# Editing a minibinder against a Geovibrio DUF4410 protein

Our target is a DUF4410 domain-containing protein from Geovibrio.

Target sequence: MFKSLRGGLTALILTFFVISGCGYKIAGLEERANYTLSINSVYNMSSEPDLEREIEDVAVNFFSGRSALGDNGKSRYIADLRLRKLNFESRIVTKTGQTGTSSVTCELEIIIHDRTGKEVFTGNFSGRTVYDLTSDIGTNKRNRTDAINYVIKQSLTDFYHAFRP

Starting binder: DDDYPIRNLEDLEIYVKFKLMKKGIDEDLIPKVFEKMKKFLEENPDATVKEIKKFLEKLLEAIKSQ

In silico complex, binder last:
């Protein structure tokens, strides 16, 4: 019985490689970029303080995941990110308050230069989501931060689809 | 006595998308979850935000048990 296991294991391995190959290609939503860029500056024009690090971290993760993040002065392009707007809107919340939602909307301007300093692209991209409000202040702060990061990522996704050099 | 409803379908869809993303749930499931949430609201037009969130939690538990 287990002497035929080698034949079955070989078939499983071959089937696994075929499925994995197709699965990786099909399931991979993040296309690899054909360029590299570095993040030169992040400018926060919103009233929400101390977001520059958050925006940079989101952008670094986003472009790294697409093989588009360039090294220290070697990238083909240079990006400047400007968070132009970050608006919060709370829907009507009952006197219990803790079971409501809030929405956040952003506008992210992205300016791309090449290494000669020529501007090759500029665009404004938006993102929006709705997140939970609870009675716990710590949870609400975390939900708000997660929502901000999510809408920045939405804006970067739209940029990524628009910037096809 | 509950409160701000996620009855606007655009807001409901965005809420579902964000919640599933935070929990690491396959985004291919978002349309299925959203359709079930829409049906729930149609059958329960007076559902509170608490009841809507509770129903979503039950859906997510059912998905994880598969």
């Amino acid at each position: 019985m287990f002497k035929s296991l080698r034949g079955g294991l070989t078939a499983l391995i071959l089937t696994f490689f075929v499925i994995s190959g197709c699965g990786y290609k099909i399931a991979g939503l993040e296309e690899r970029a054909n360029y590299t860029l570095s993040i030169n500056s992040v400018y926060n024009m919103s009233s929400e303080p101390d977001l520059e690090r958050e925006i940079e971290d989101v952008a670094v993760n986003f472009f790294s995941g697409r093989s588009a993040l360039g090294d220290n002065g070697k990238s083909r392009y240079i990006a400047d990110l400007r968070l132009r707007k970050l608006n919060f809107e709370s829907r009507i919340v009952t006197k219990t308050g803790q079971t409501g939602t809030s929405s956040v909307t952003c506008e992210l301007e992205i300016i791309i230069h090449d290494r000669t300093g020529k501007e090759v692209f500029t665009g404004n991209f938006s993102g929006r989501t709705v997140y939970d409000l609870t009675s716990d202040i710590g949870t609400n702060k975390r939900n708000r931060t997660d929502a901000i990061n999510y809408v920045i990522k939405q804006s970067l996704t739209d940029f990524y689809h628009a910037f096809r050099p | 006595d509950d409160d701000y409803p996620i009855r606007n379908l655009e807001d409901l869809e965005i809420y579902v998308k964000f919640k599933l993303m935070k929990k690491g749930i396959d985004e291919d499931l978002i349309p299925k979850v959203f359709e079930k949430m829409k049906k729930f609201l149609e059958e329960n037009p007076d559902a509170t935000v608490k009841e809507i969130k509770k129903f979503l939690e039950k859906l997510l538990e059912a998905i994880k048990s598969q």

Every structure and outcome here is a computed prediction, with no experimental check.

## Asp2Asn

We begin in the binder's opening loop, where Asp2 has no lasting hold on the target. The variant's predicted affinity comes out behind that of the starting design, which remains our running best. It has no reliable placement on the target, and the contacts don't tell us why.

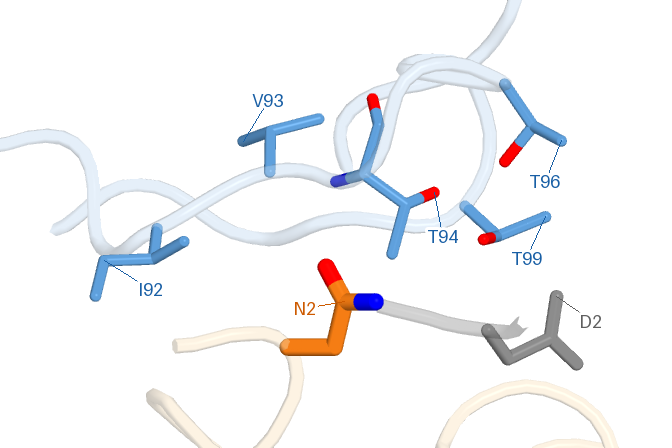
Asp2Asn is overlaid on the earlier pose near the target's Val93, with the old side chain gray, the new one orange and target residues blue. Here and below, any dashes link polar atoms that lie close in one sampled model; some don't hold up in repeat predictions, and the text doesn't count them.

## Pro5Met

Pro5, in the same loop, also lacks a steady contact. In silico, Pro5Met should raise affinity greatly, and it becomes the running best. The methionine lies across the target's strands, touching Glu89, Ser90, Arg91, Ser102, Ser103 and Val130. Its longer, flexible side chain probably covers surface that proline couldn't reach.

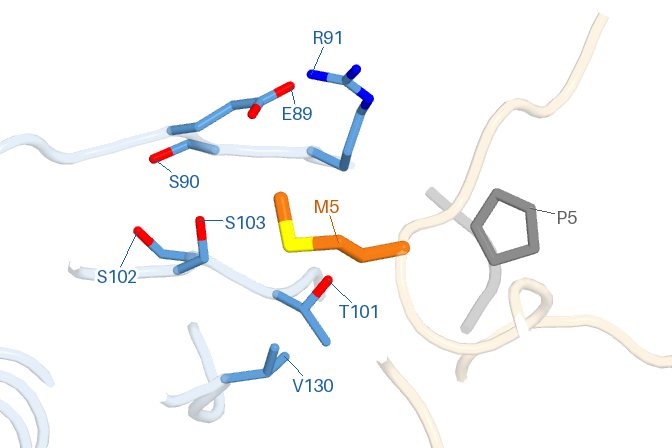
Pro5Met is shown by the target's Glu89, Arg91, Ser103 and Val130, with the old binder overlaid on the new pose.

## Phe18Met

Now to the binder's first helix, where Phe18 rests against the target's Thr129, Tyr131, Asp146, Ala147 and Tyr150. With Phe18Met, we predict that the complex forms far less readily. No dependable pose emerges. Methionine is hydrophobic too, so this site between strand and helix may need the broad, flat ring.

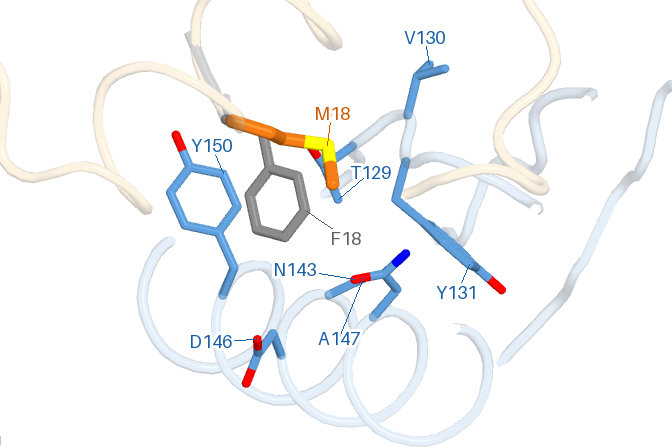
Phe18Met is overlaid on the earlier pose among the target's Thr129, Tyr131 and Tyr150.

## Phe18Tyr/Glu27Trp/Lys50Tyr/Lys53Ser

Alongside Phe18, this round changes Glu27, which has no steady contact in the second helix, and two third-helix lysines. Lys50 grazes the target's Gln98, while Lys53 forms a salt bridge with its Asp132 and hydrogen bonds to its backbone at Gly100 and Leu133.

The computed affinity falls far behind the running best. The binder's placement is uncertain, and we can't assign the loss to any one edit.

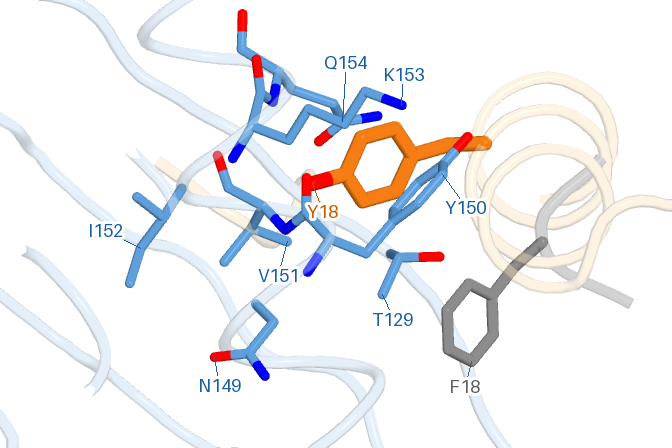
Phe18Tyr is overlaid on the earlier pose near the target's Thr129 and Tyr150.

## Asp11Glu

Asp11, in the first helix, pairs with the target's Arg128 and leans on its Val130. In silico, Asp11Glu should lower affinity, so we leave it behind. Glutamate keeps the salt bridge but loses Val130, and the binder shifts, pulling its opening loop off the target's Ser90 and Arg91. The shorter acid seems to suit the spacing.

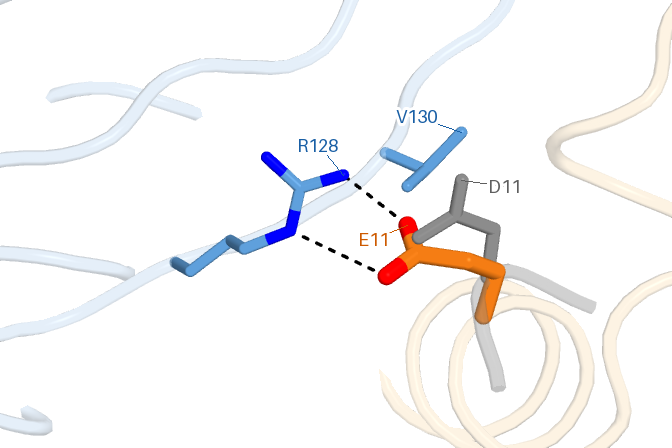
Asp11Glu is shown beside the target's Arg128 and Val130.

## Ile6Leu/Phe18Ala/Met21Trp/Lys53Leu

Here Phe18 and Lys53 change together with Ile6, which touches the target's Thr101 from the opening loop, and Met21, which touches its Tyr150 from the first helix. The complex is expected to form far less readily, and it has no trustworthy pose. Removing the Phe18 ring is a plausible cause, though this round can't separate the edits.

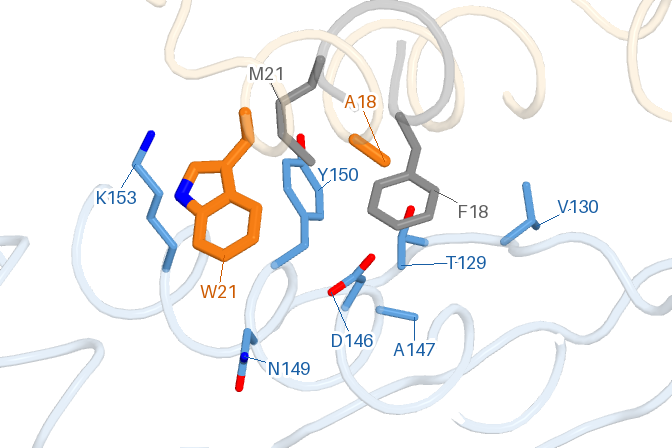
Phe18Ala and Met21Trp are shown near the target's Thr129, Tyr150 and Lys153.

## Lys53Ala

What about Lys53 alone, with its salt bridge and backbone hydrogen bonds? The alanine variant's predicted affinity comes out far behind the running best, with no settled pose. Alanine can make neither interaction, which suggests that this version of the binder depends on them.

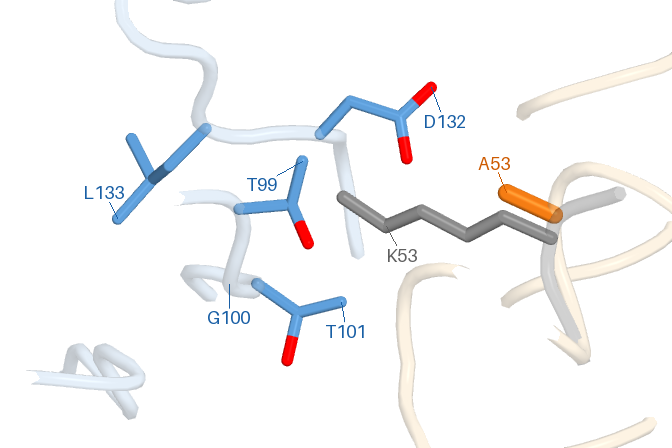
Lys53Ala is overlaid on the earlier pose near the target's Gly100, Asp132 and Leu133.

## Ile6Leu/Met21Trp/Ile30Glu/Lys53Ala

This round again changes Ile6, Met21 and Lys53, which meet the target's Thr101, Tyr150 and Asp132 respectively. It adds Ile30, a second-helix residue with no steady contact. In silico, the combination should raise affinity, and we carry all of it forward.

Trp21 spreads over the target's helix at Asp146, Tyr150 and Lys153. Leu6 keeps Thr101, Glu30 stays out of contact, and Ala53 only brushes Asp132. The pose shifts, bringing the binder's Met5 and Val49 onto Thr101. Notice that an edit that was costly alone is tolerated here. The added packing may compensate, but we can't yet credit a single edit.

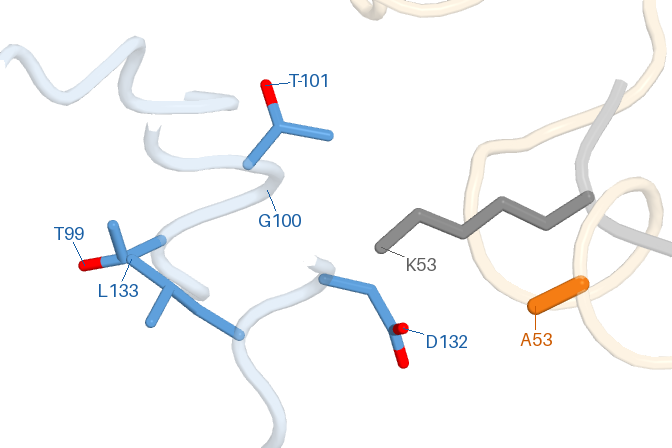
Lys53Ala is shown near the target's Gly100, Thr101 and Asp132.

## Met5His

Met5 now touches the target's Thr101, Ser102, Ser103 and Val130. With Met5His, we expect the complex to form about as readily, and methionine stays. Histidine keeps those partners, reaches Arg91 and hydrogen bonds to Thr101. Elsewhere, the binder's Tyr15 loses the target's Tyr131, and its Val49 loses Thr101. Gains and losses may cancel.

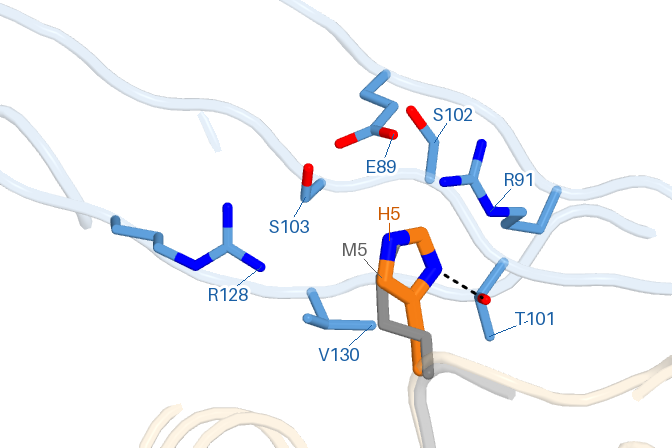
Met5His is shown by the target's Arg91, Thr101 and Val130, with the old binder overlaid on the new pose.

## Asp1Tyr

Asp1, at the binder's tip, has no steady partner. The tyrosine variant's computed affinity comes out about even with the running best, which we keep. The ring only skims the target's Val93, probably burying too little to matter.

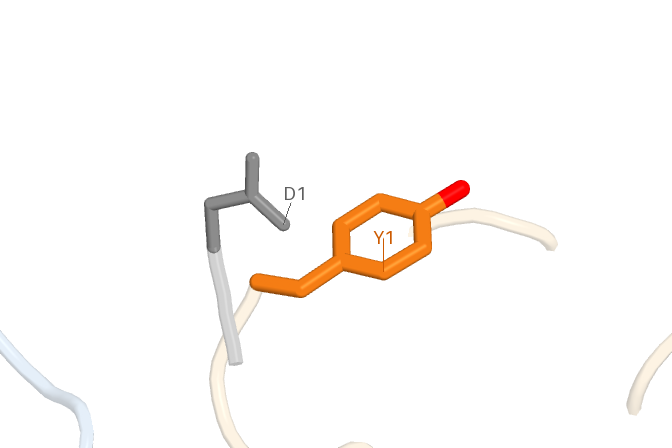
Asp1Tyr is shown with the old binder overlaid on the new pose and no target residue close enough to draw.

## Phe18His

Back to Phe18, still seated between the target's strand and helix. In silico, Phe18His should lower affinity sharply. Histidine hydrogen bonds to the target's Thr129 and keeps Ala147 and Tyr150, but loses Tyr131 and Asp146 as the pose shifts. A smaller, more polar ring apparently can't replace phenylalanine's packing.

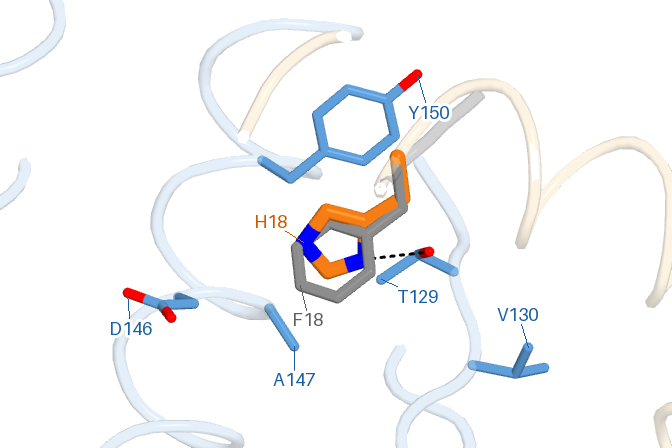
Phe18His is shown by the target's Thr129, Ala147 and Tyr150, with the old binder overlaid on the new pose.

## Phe18Ile

Next, isoleucine takes that same seat by the target's Tyr131 and Tyr150. The complex is predicted to form far less readily, and no convincing pose appears. Taken with methionine and histidine, this suggests that the site wants both a flat shape and a nonpolar surface.

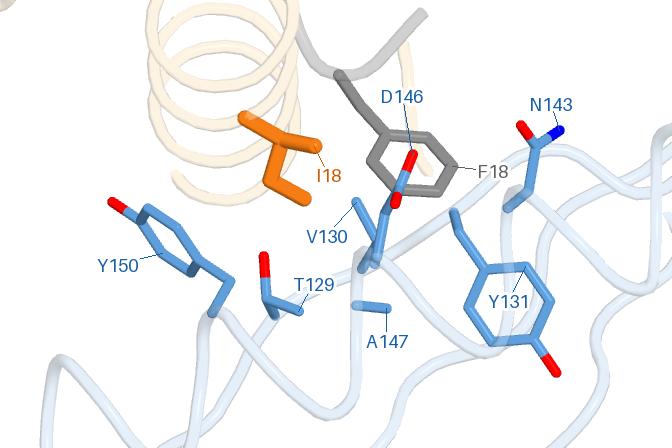
Phe18Ile is shown among the target's Thr129, Tyr131 and Tyr150.

## Trp21Met

Trp21 covers the target's Asp146, Tyr150 and Lys153, and this edit restores the original methionine. The modelled affinity lands far behind the running best. Methionine reaches only Tyr150. With this edit isolated, we can say that tryptophan matters in this design, probably because its broad ring covers more of the helix.

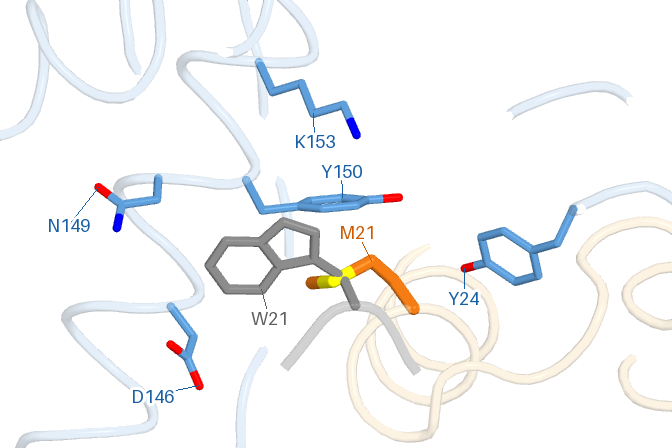
Trp21Met is shown beside the target's Asp146, Tyr150 and Lys153.

## Asp3Glu/Met5Phe/Lys19Leu/Val49Ala

In the opening loop, Asp3 touches the target's Val93 and Met5 spans its strands. Lys19, in the first helix, pairs with the target's Asp132, and Val49, in the third, rests on its Gly100 and Thr101. In silico, these edits should lower affinity greatly.

The pose shifts. Glu3 makes only glancing contact, Phe5 loses the target's serines, and Leu19 and Ala49 have no steady partners. The combined thinning of the interface is the likely cause.

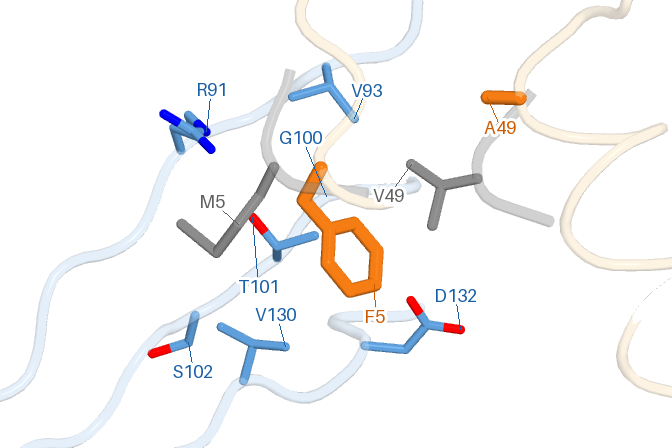
Met5Phe and Val49Ala are shown near the target's Gly100, Thr101 and Val130.

## Lys22Gln

Lys22, in the first helix, hydrogen bonds to the target's Asn143 and forms a salt bridge with its Asp146. With Lys22Gln, we predict that the complex forms more readily, and this becomes the running best. Glutamine hydrogen bonds to both residues and still lies against Asp146. The pose shifts, and the binder's Lys19 loses its salt bridge too. A neutral amide, able to donate and accept hydrogen bonds, may fit here better than a charge.

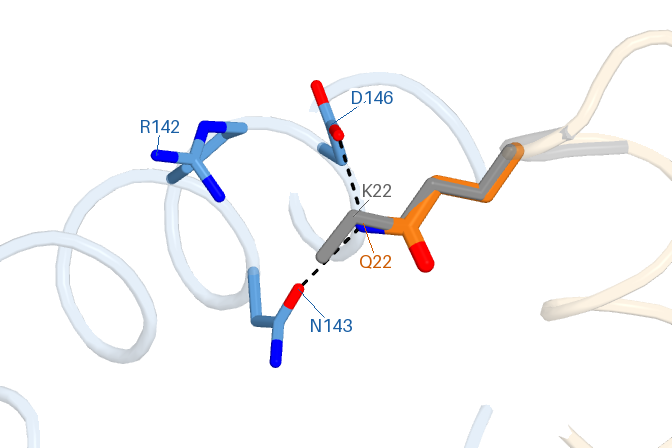
Lys22Gln is shown by the target's Asn143 and Asp146, with the old binder overlaid on the new pose.

## Ile14Met/Phe18Met/Lys36Glu/Phe55Met

Ile14, in the first helix, touches the target's Thr129, as does Phe18. Lys36 and Phe55, in the second and third helices, have no steady contacts. The variant's predicted affinity comes out far behind the running best.

Met14 adds the target's Arg128 and a backbone hydrogen bond to Thr129, but Met18 loses Asp146 and Ala147, and the pose shifts. Glu36 and Met55 stay out of contact. We suspect Phe18Met, since it was costly alone in an earlier design.

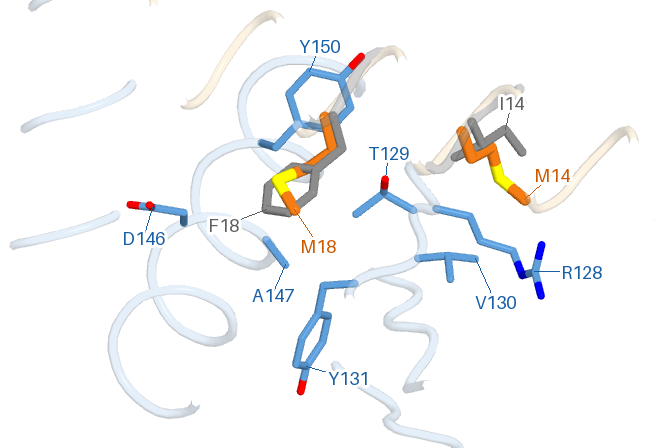
Phe18Met and Ile14Met are shown near the target's Arg128, Thr129 and Tyr150.

## Lys39Arg

Lys39, in the second helix, has no steady target partner. In silico, Lys39Arg should leave affinity about unchanged, so lysine stays. The pose shifts, but arginine keeps the charge and finds no partner either, which probably explains the tie.

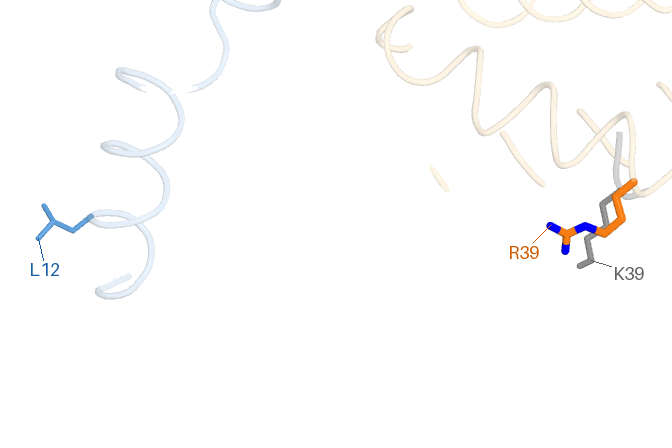
Lys39Arg is shown with the target's Leu12.

## What the predictions favor

Our best design overall carries Pro5Met/Ile6Leu/Met21Trp/Lys22Gln/Ile30Glu/Lys53Ala. It has a confidently modelled interface and is predicted to bind far better than the start.

Final binder: DDDYMLRNLEDLEIYVKFKLWQKGIDEDLEPKVFEKMKKFLEENPDATVKEIAKFLEKLLEAIKSQ

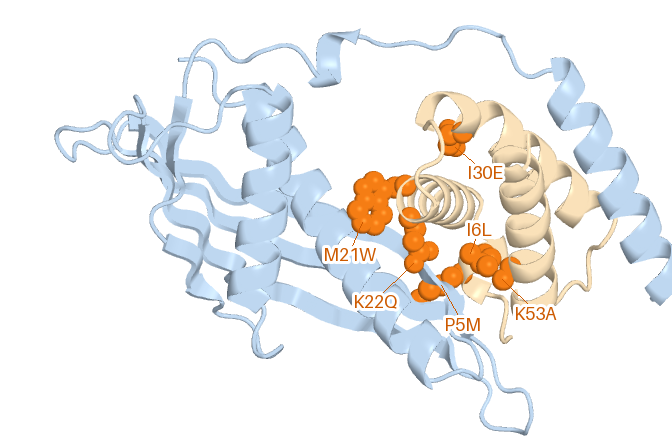
The final complex shows the target in pale blue, the binder in pale orange and the changed side chains as orange spheres.

So what does this target want? On the binder's first helix, the predictions favor phenylalanine at 18, between the target's Thr129, Tyr131 and Tyr150, and tryptophan at 21, across its helix. They favor a neutral amide at 22 for the target's Asn143 and Asp146, and a short acid at 11 for its Arg128.

At binder position 5, they favor a side chain that reaches across the strands, with methionine and histidine about equal. The binder's Leu6, Ile14, Tyr15 and Val49 supply further packing, though none was tested alone.

They argue against replacing Phe18, shrinking Trp21, lengthening Asp11, or removing Lys53 without support elsewhere. Single edits at positions 1, 2 and 39, which gain no firm contact, bring no predicted benefit.